Substitutions in a minibinder against a bacterial SHSP domain-containing protein

A phenylalanine set among leucines and methionines marked the helical part of this site on a bacterial small heat shock protein (SHSP) domain-containing protein. The site also took in a loop bearing aromatic and acidic side chains. All structures, and every gain, loss or neutral effect described here, were computed rather than measured.

Target sequence: MIKFKSKKSIDDEIIRLLAGFSQMHLPALMDELNKWHPPVDVIEVEDKLIIIAEIAGMSIENIKITQNEDIITIQGTREETTGKTAPVFHHMEINYGPFERNIKIPTYFVDGKINAKYRNGFLQIEIERAEITIRKIEIE

Starting binder, 93 residues: SSEEVAEENLEILDEAVEEFMKQVPLSPEVKEELREVVEKVRELIDLVGSEGGVFIALALVIKIFKDRPTLERLAKKLKNIVYEVYEKRKAKQ

This is the structural model for those sequences.
Amino acid sequence: MIKFKSKKSIDDEIIRLLAGFSQMHLPALMDELNKWHPPVDVIEVEDKLIIIAEIAGMSIENIKITQNEDIITIQGTREETTGKTAPVFHHMEINYGPFERNIKIPTYFVDGKINAKYRNGFLQIEIERAEITIRKIEIE
Amino acid sequence: SSEEVAEENLEILDEAVEEFMKQVPLSPEVKEELREVVEKVRELIDLVGSEGGVFIALALVIKIFKDRPTLERLAKKLKNIVYEVYEKRKAKQ
Repeated sequence: MIKFKSKKSIDDEIIRLLAGFSQMHLPALMDELNKWHPPVDVIEVEDKLIIIAEIAGMSIENIKITQNEDIITIQGTREETTGKTAPVFHHMEINYGPFERNIKIPTYFVDGKINAKYRNGFLQIEIERAEITIRKIEIE
Repeated sequence: SSEEVAEENLEILDEAVEEFMKQVPLSPEVKEELREVVEKVRELIDLVGSEGGVFIALALVIKIFKDRPTLERLAKKLKNIVYEVYEKRKAKQ
């Protein structure tokens, strides 16, 4: 009775996840499961939006930033570079491999000028607010 | 049958665990954590009951252990080795 009841509670969450995963093509599922997601802050100061991503151990040329409408995508791959053929792991928490973050930005920054810099393991993307043009419409 | 499918999934998992232990030396404490991951995958394979169910079980385990980083990372490494074993078996037909 208790085992069945506990199994049913887990089954509800597992069934929901199972339904989602079962609808995915296997290569797509493997790709999704390999990705890790850098921590990100999104800050608005005055007329600027600042995106700060914590992605240590990268060369700037291996980080790709793209924008599609109001979505900023940060992606790349962090390689596990253990030079030894047989390390013994006593603890294993650092994320490696492909990473991706998709960040929705306020619409008034979509057409704004974007600048990015990478320093000390932090990627900083700065977006200026888009210029607003107001015009008077004459009525005849 | 669902029993034959589950058995095939378990065979792929067992081969992958053997390969994992060859490729990745672990301290006794981390070996026990790997055993915890494998035991959970085996439990979920019985629940899934489909061809390729070992991958669904691994995906579930990764989500279940998202707040236990060592278990999550072990599960992700195991997943990649399971995929290699699976692909090798499919190539032999």

Initially, binder helix 3 lay against the target's helical surface around F21, a binder loop made backbone hydrogen bonds with target F89, and helix 4 reached both regions. Each trial altered the baseline, the best binder up to that point.

Trial 1. L60R/T70S made for a worse predicted binder. In helix 3, L60 had rested against target L17, L18 and F21; arginine instead formed a salt bridge with target D11, and binder A59 and K63 lost F21. Position 70 in helix 4 only grazed the target either way. The salt bridge probably did not repay the lost hydrophobic contact, though the substitutions were not separated.

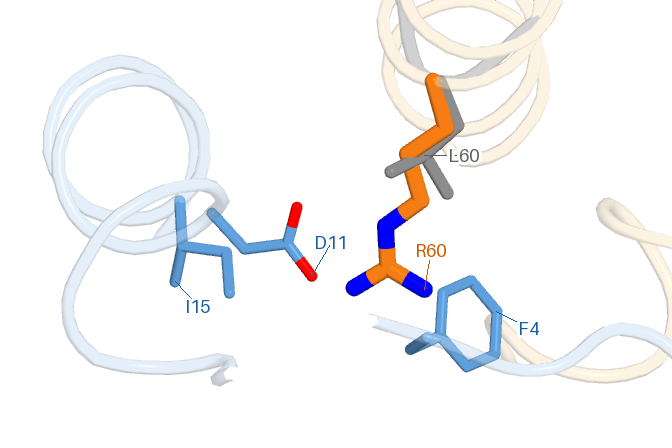
L60R near target F4, D11 and I15, with the old binder overlaid on the new pose (old side chain gray, new orange, target blue). Throughout, dashed lines are the polar contacts of just the one model drawn; only those that persist from model to model count as bonds in the text.

Trial 2. On this prediction, F55Y/P69Y/Y83A would make binding much weaker. F55 in helix 3 and Y83 in helix 4 had both covered target L26 and M30, while P69 met target E93. The variant could not be placed reliably. Removing one ring from that nonpolar patch and adding a hydroxyl to the other may have contributed.

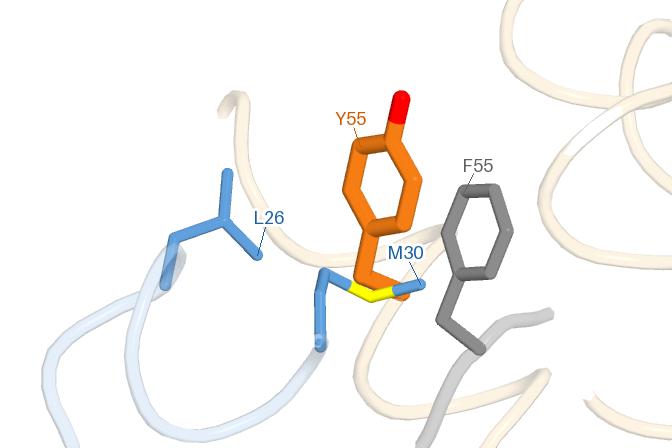
F55Y with target L26 and M30.

Trial 3. The modeled effect of R73Y/N80Q was strongly detrimental. In helix 4, R73 had formed a salt bridge with target E80, lain against M92 and Y96, and hydrogen-bonded to the I94 backbone; binder N80 only brushed target N34. No dependable pose emerged. Tyrosine cannot supply the salt bridge, a plausible part of the loss.

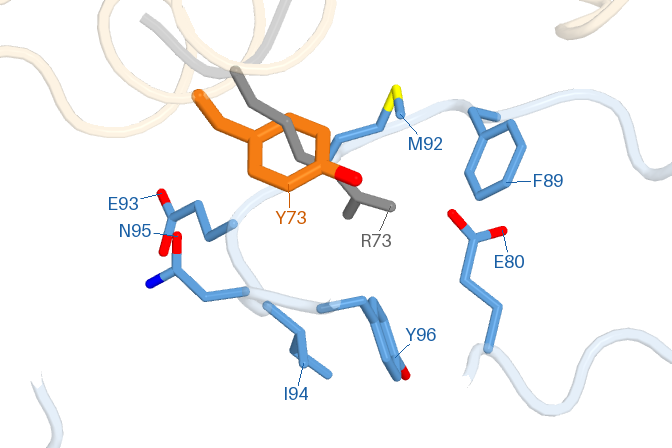
R73Y with target E80, F89 and M92 through Y96.

Trial 4. P25L/L60A/R73Y was likely a setback. In the binder loop, L25 kept the backbone bond to target F89 but lost P87, and the smaller A60 lost target L17. Y73 retained target M92 and the I94 backbone bond without the E80 salt bridge. Tyrosine could therefore be accommodated, but new hydrogen bonds from binder T70 and K79 apparently did not offset the losses.

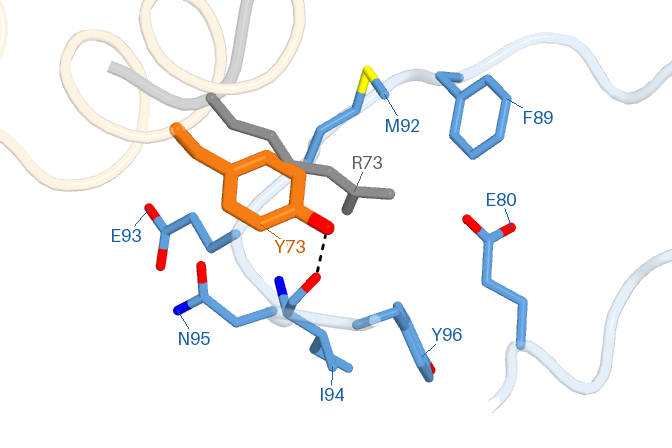
R73Y among target E80, M92, I94 and neighboring residues.

Trial 5. I56L appeared to enhance binding in the model. Isoleucine at this helix 3 position had contacted target F21; leucine reached L18 as well. Branching farther from the backbone probably fitted this hydrophobic surface better. I56L entered the baseline.

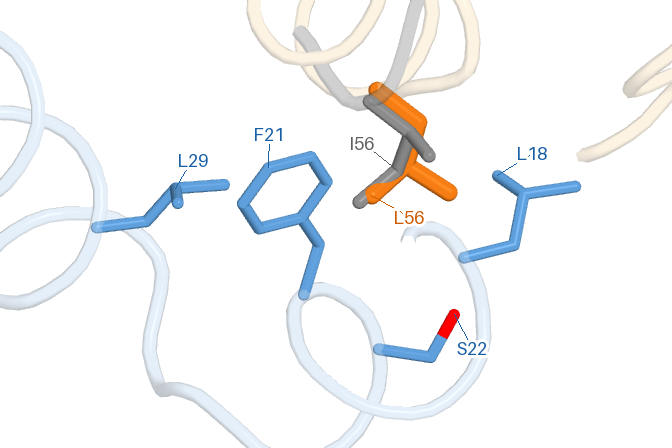
I56L with target L18, F21, S22 and L29.

Trial 6. Relative to the baseline, L56K was likely detrimental to binding. Leucine's close contact with target L18 and F21 dwindled to a light touch on these and S22. A flexible, charged side chain seemed poorly suited to covering them, and L56 stayed.

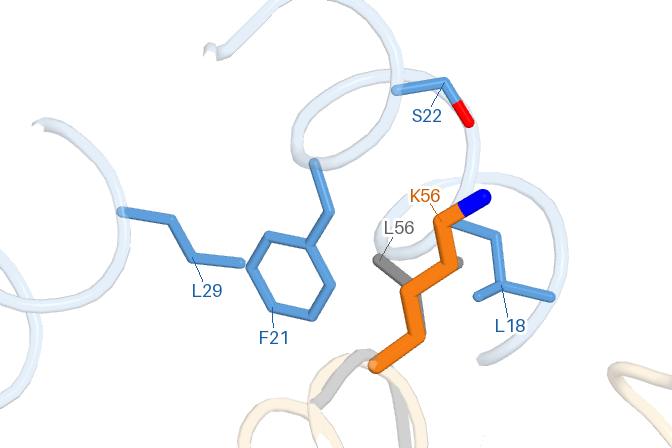
L56K with target L18, F21, S22 and L29.

Trial 7. A59G/K79M made for a better predicted binder. In helix 4, methionine kept lysine's contacts with target M30 and L33 but gave up its hydrogen bond to N34, which binder N80 now supplied. Binder T70 gained a bond to the target M92 backbone. In helix 3, G59 largely relinquished alanine's contacts with target F21, L29 and L33. Removing a charge from a nonpolar patch may have helped, although neither substitution was tested alone. Both were carried forward.

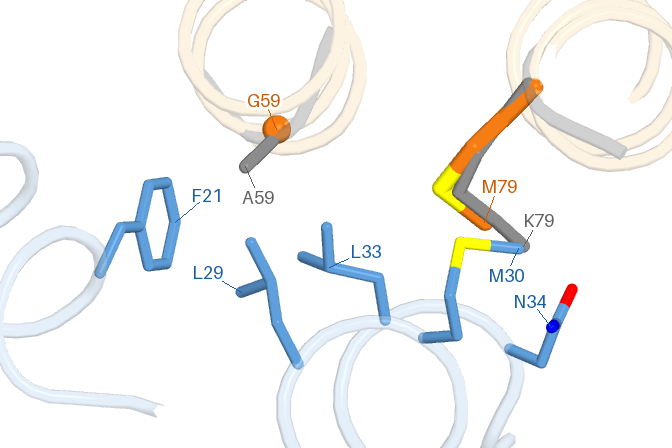
K79M and A59G with target F21, L29, M30, L33 and N34.

Trial 8. P25I/R73L/K76Y was predicted to make binding much weaker. L73 still lay along the target loop at M92 but lost both the E80 salt bridge and the I94 backbone bond. I25 lost target A86 and P87, while position 76 in helix 4 remained in only glancing contact. The missing polar interactions of R73 were a likely contributor.

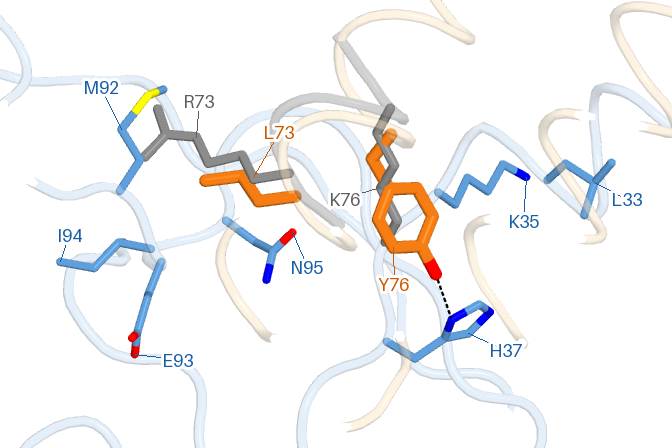
R73L and K76Y with target L33, K35, H37 and M92 through N95.

Trial 9. The computed effect of S27D/L58V was strongly detrimental. In the binder loop, aspartate kept the main-chain pairing with target F89 but exchanged serine's additional bond to that backbone for one to target H90. Position 58 in helix 3 had no lasting target contact in either form. These small differences did not explain so large a loss.

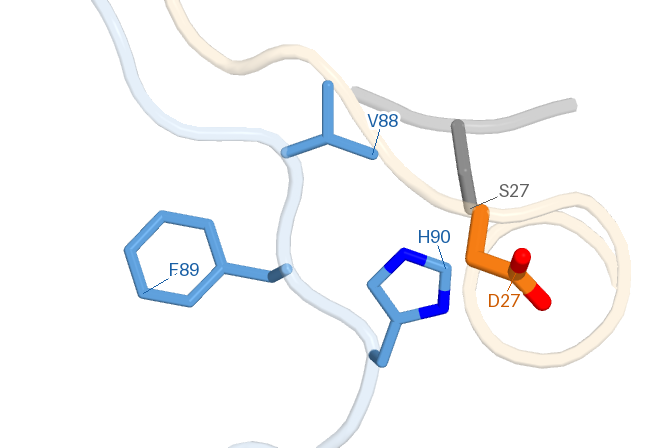
S27D with target V88, F89 and H90.

Trial 10. G53I was likely a setback. Neither residue at this helix 3 position held a contact with the target, so the interface offered no explanation. A bulky, branched side chain may have strained the binder itself.

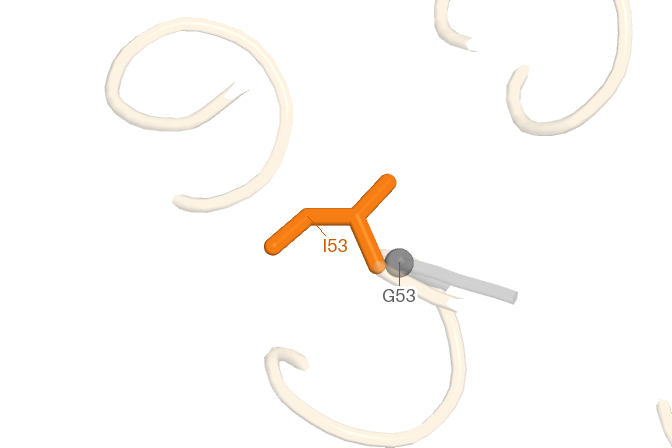
G53I, with no target residue close enough to be drawn.

Trial 11. G59D/M79L/Y86F appeared to impair modeled binding severely. The pose changed, and none of the three positions stayed engaged: M79 had contacted target M30 and L33, Y86 in helix 4 had met target L26, and G59 had skimmed target F21 and L33. A carboxylate facing that hydrophobic surface was a possible cause, but was not isolated.

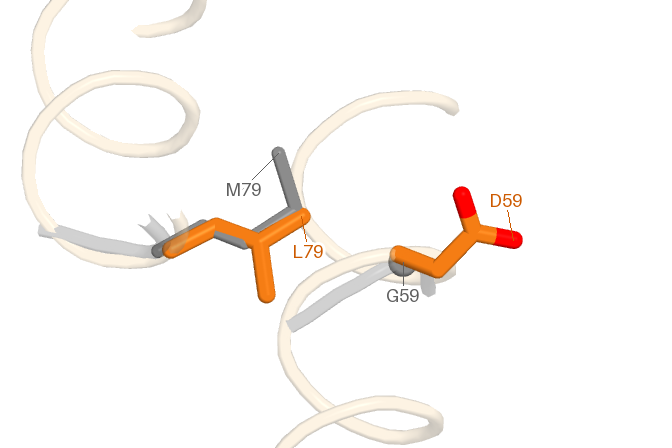
M79L and G59D, with the old binder overlaid on the new pose and no target residue close enough to be drawn.

Trial 12. N80Y was likely detrimental relative to the baseline. Tyrosine kept the hydrogen bond to target N34 and added contact with target M30. However, binder F55 lost M30, and binder T70 lost its bond to the target M92 backbone. The ring seemed to gain its place at the expense of existing contacts.

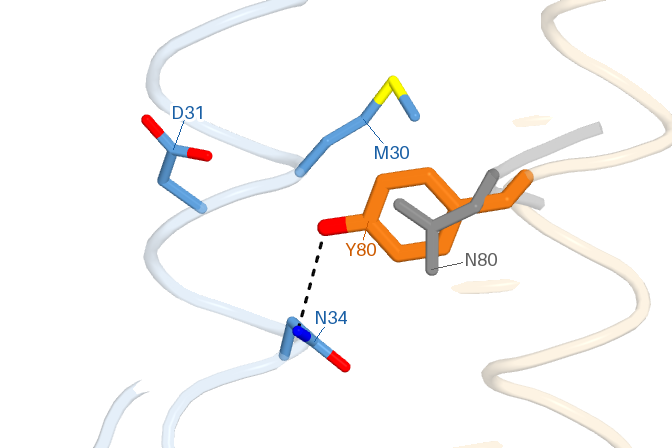
N80Y with target M30, D31 and N34.

Trial 13. L60F made for a worse predicted binder. In the baseline, L60 spanned target I14, L17, L18 and F21; phenylalanine retained only I14 and L17, although binder L56 gained target S22. Hydrophobicity alone was apparently insufficient, and the rigid ring probably fitted less well.

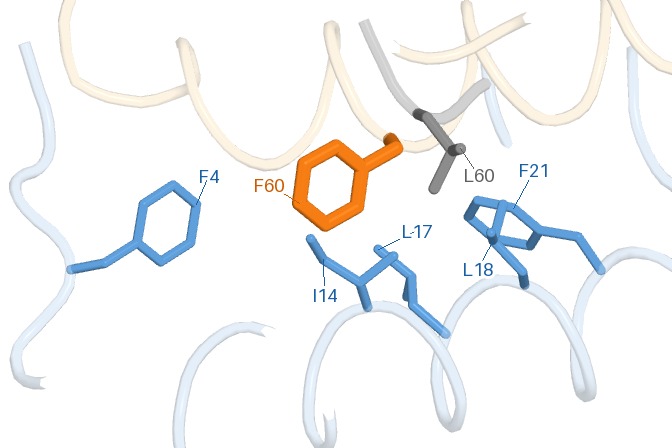
L60F with target F4, I14, L17, L18 and F21.

Trial 14. On this prediction, L60K would make binding weaker. Lysine maintained none of leucine's contacts with target I14, L17, L18 and F21. As with arginine earlier, the charge probably disfavored burial in this patch.

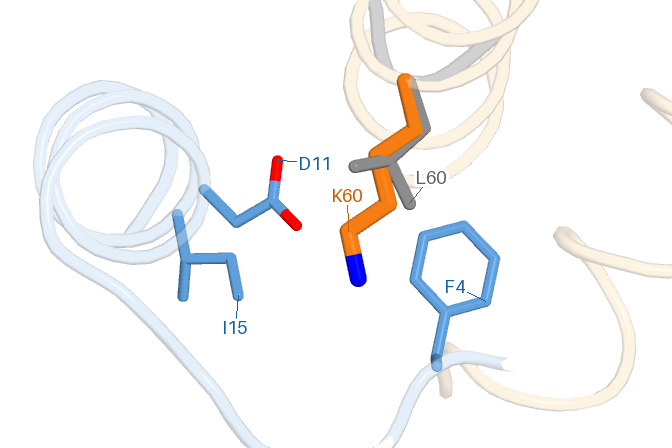
L60K with target F4, D11 and I15, the old binder overlaid on the new pose.

Trial 15. The modeled effect of P25G/L60V/I64L was favorable. V60 preserved all of leucine's target partners, L64 in helix 3 just reached target I14, and binder L44 and L56 gained target I14 and S22, respectively. G25 shed proline's contacts with target A86, P87 and V88 but kept the F89 backbone bond. The compact valine may have let the helices settle closer, though credit could not be divided. All three joined the baseline.

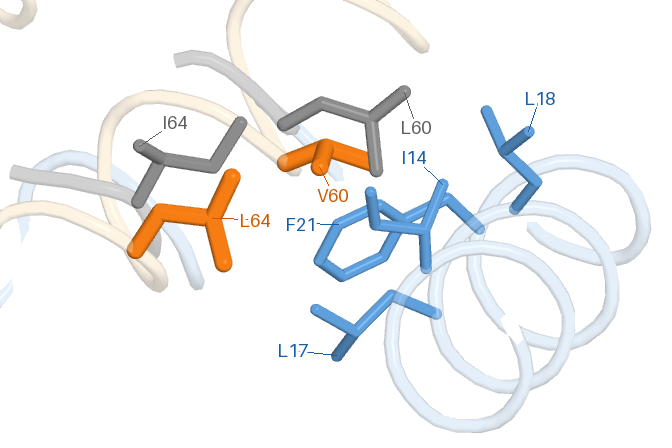
L60V and I64L with target I14, L17, L18 and F21.

Trial 16. G25Y/G59E/V60W was likely a major setback. Y25 added contact with target A86 and V88, and E59 lay against target L33. W60 left valine's hydrophobic patch for target E13, binder K63 lost target L17 and F21, and T70 lost its bond to the target M92 backbone. Excess bulk at 60 and charge at 59 could both have contributed.

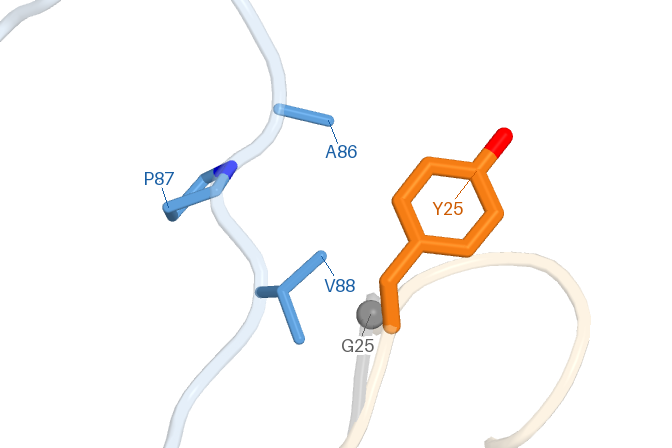
G25Y with target A86, P87 and V88.

The best design came from trial 15 and carried P25G/I56L/A59G/L60V/I64L/K79M. It was predicted to bind far better than the start, with a confidently modeled interface.

Final binder: SSEEVAEENLEILDEAVEEFMKQVGLSPEVKEELREVVEKVRELIDLVGSEGGVFLALGVVIKLFKDRPTLERLAKKLMNIVYEVYEKRKAKQ

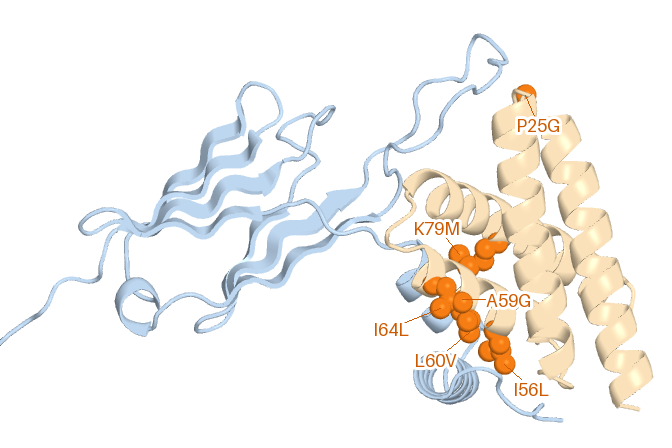
The final complex, with the target pale blue, the binder pale orange and side chains that differ from the start as orange spheres.

On the target's helices, the predictions favored well-fitted hydrophobic side chains. Binder position 56 preferred leucine against target F21, and position 60 suited valine or leucine against target I14, L17, L18 and F21. Binder F55, M79 and Y83 covered the neighboring patch of target L26, M30 and L33, with binder N80 bonding to N34 at its edge.

Along the target loop, the favored designs kept backbone pairing from binder positions 25 and 27 to F89, a bond from T70 to the M92 backbone, and R73 and K77 paired with target E80. Every variant lacking R73 fared worse, although each carried other substitutions.

The predictions argued against lysine at binder position 56, positive charge or large rings at 60, isoleucine at 53 and tyrosine at 80. Acidic residues at 27 and 59 were also suspect, on evidence from combined substitutions only.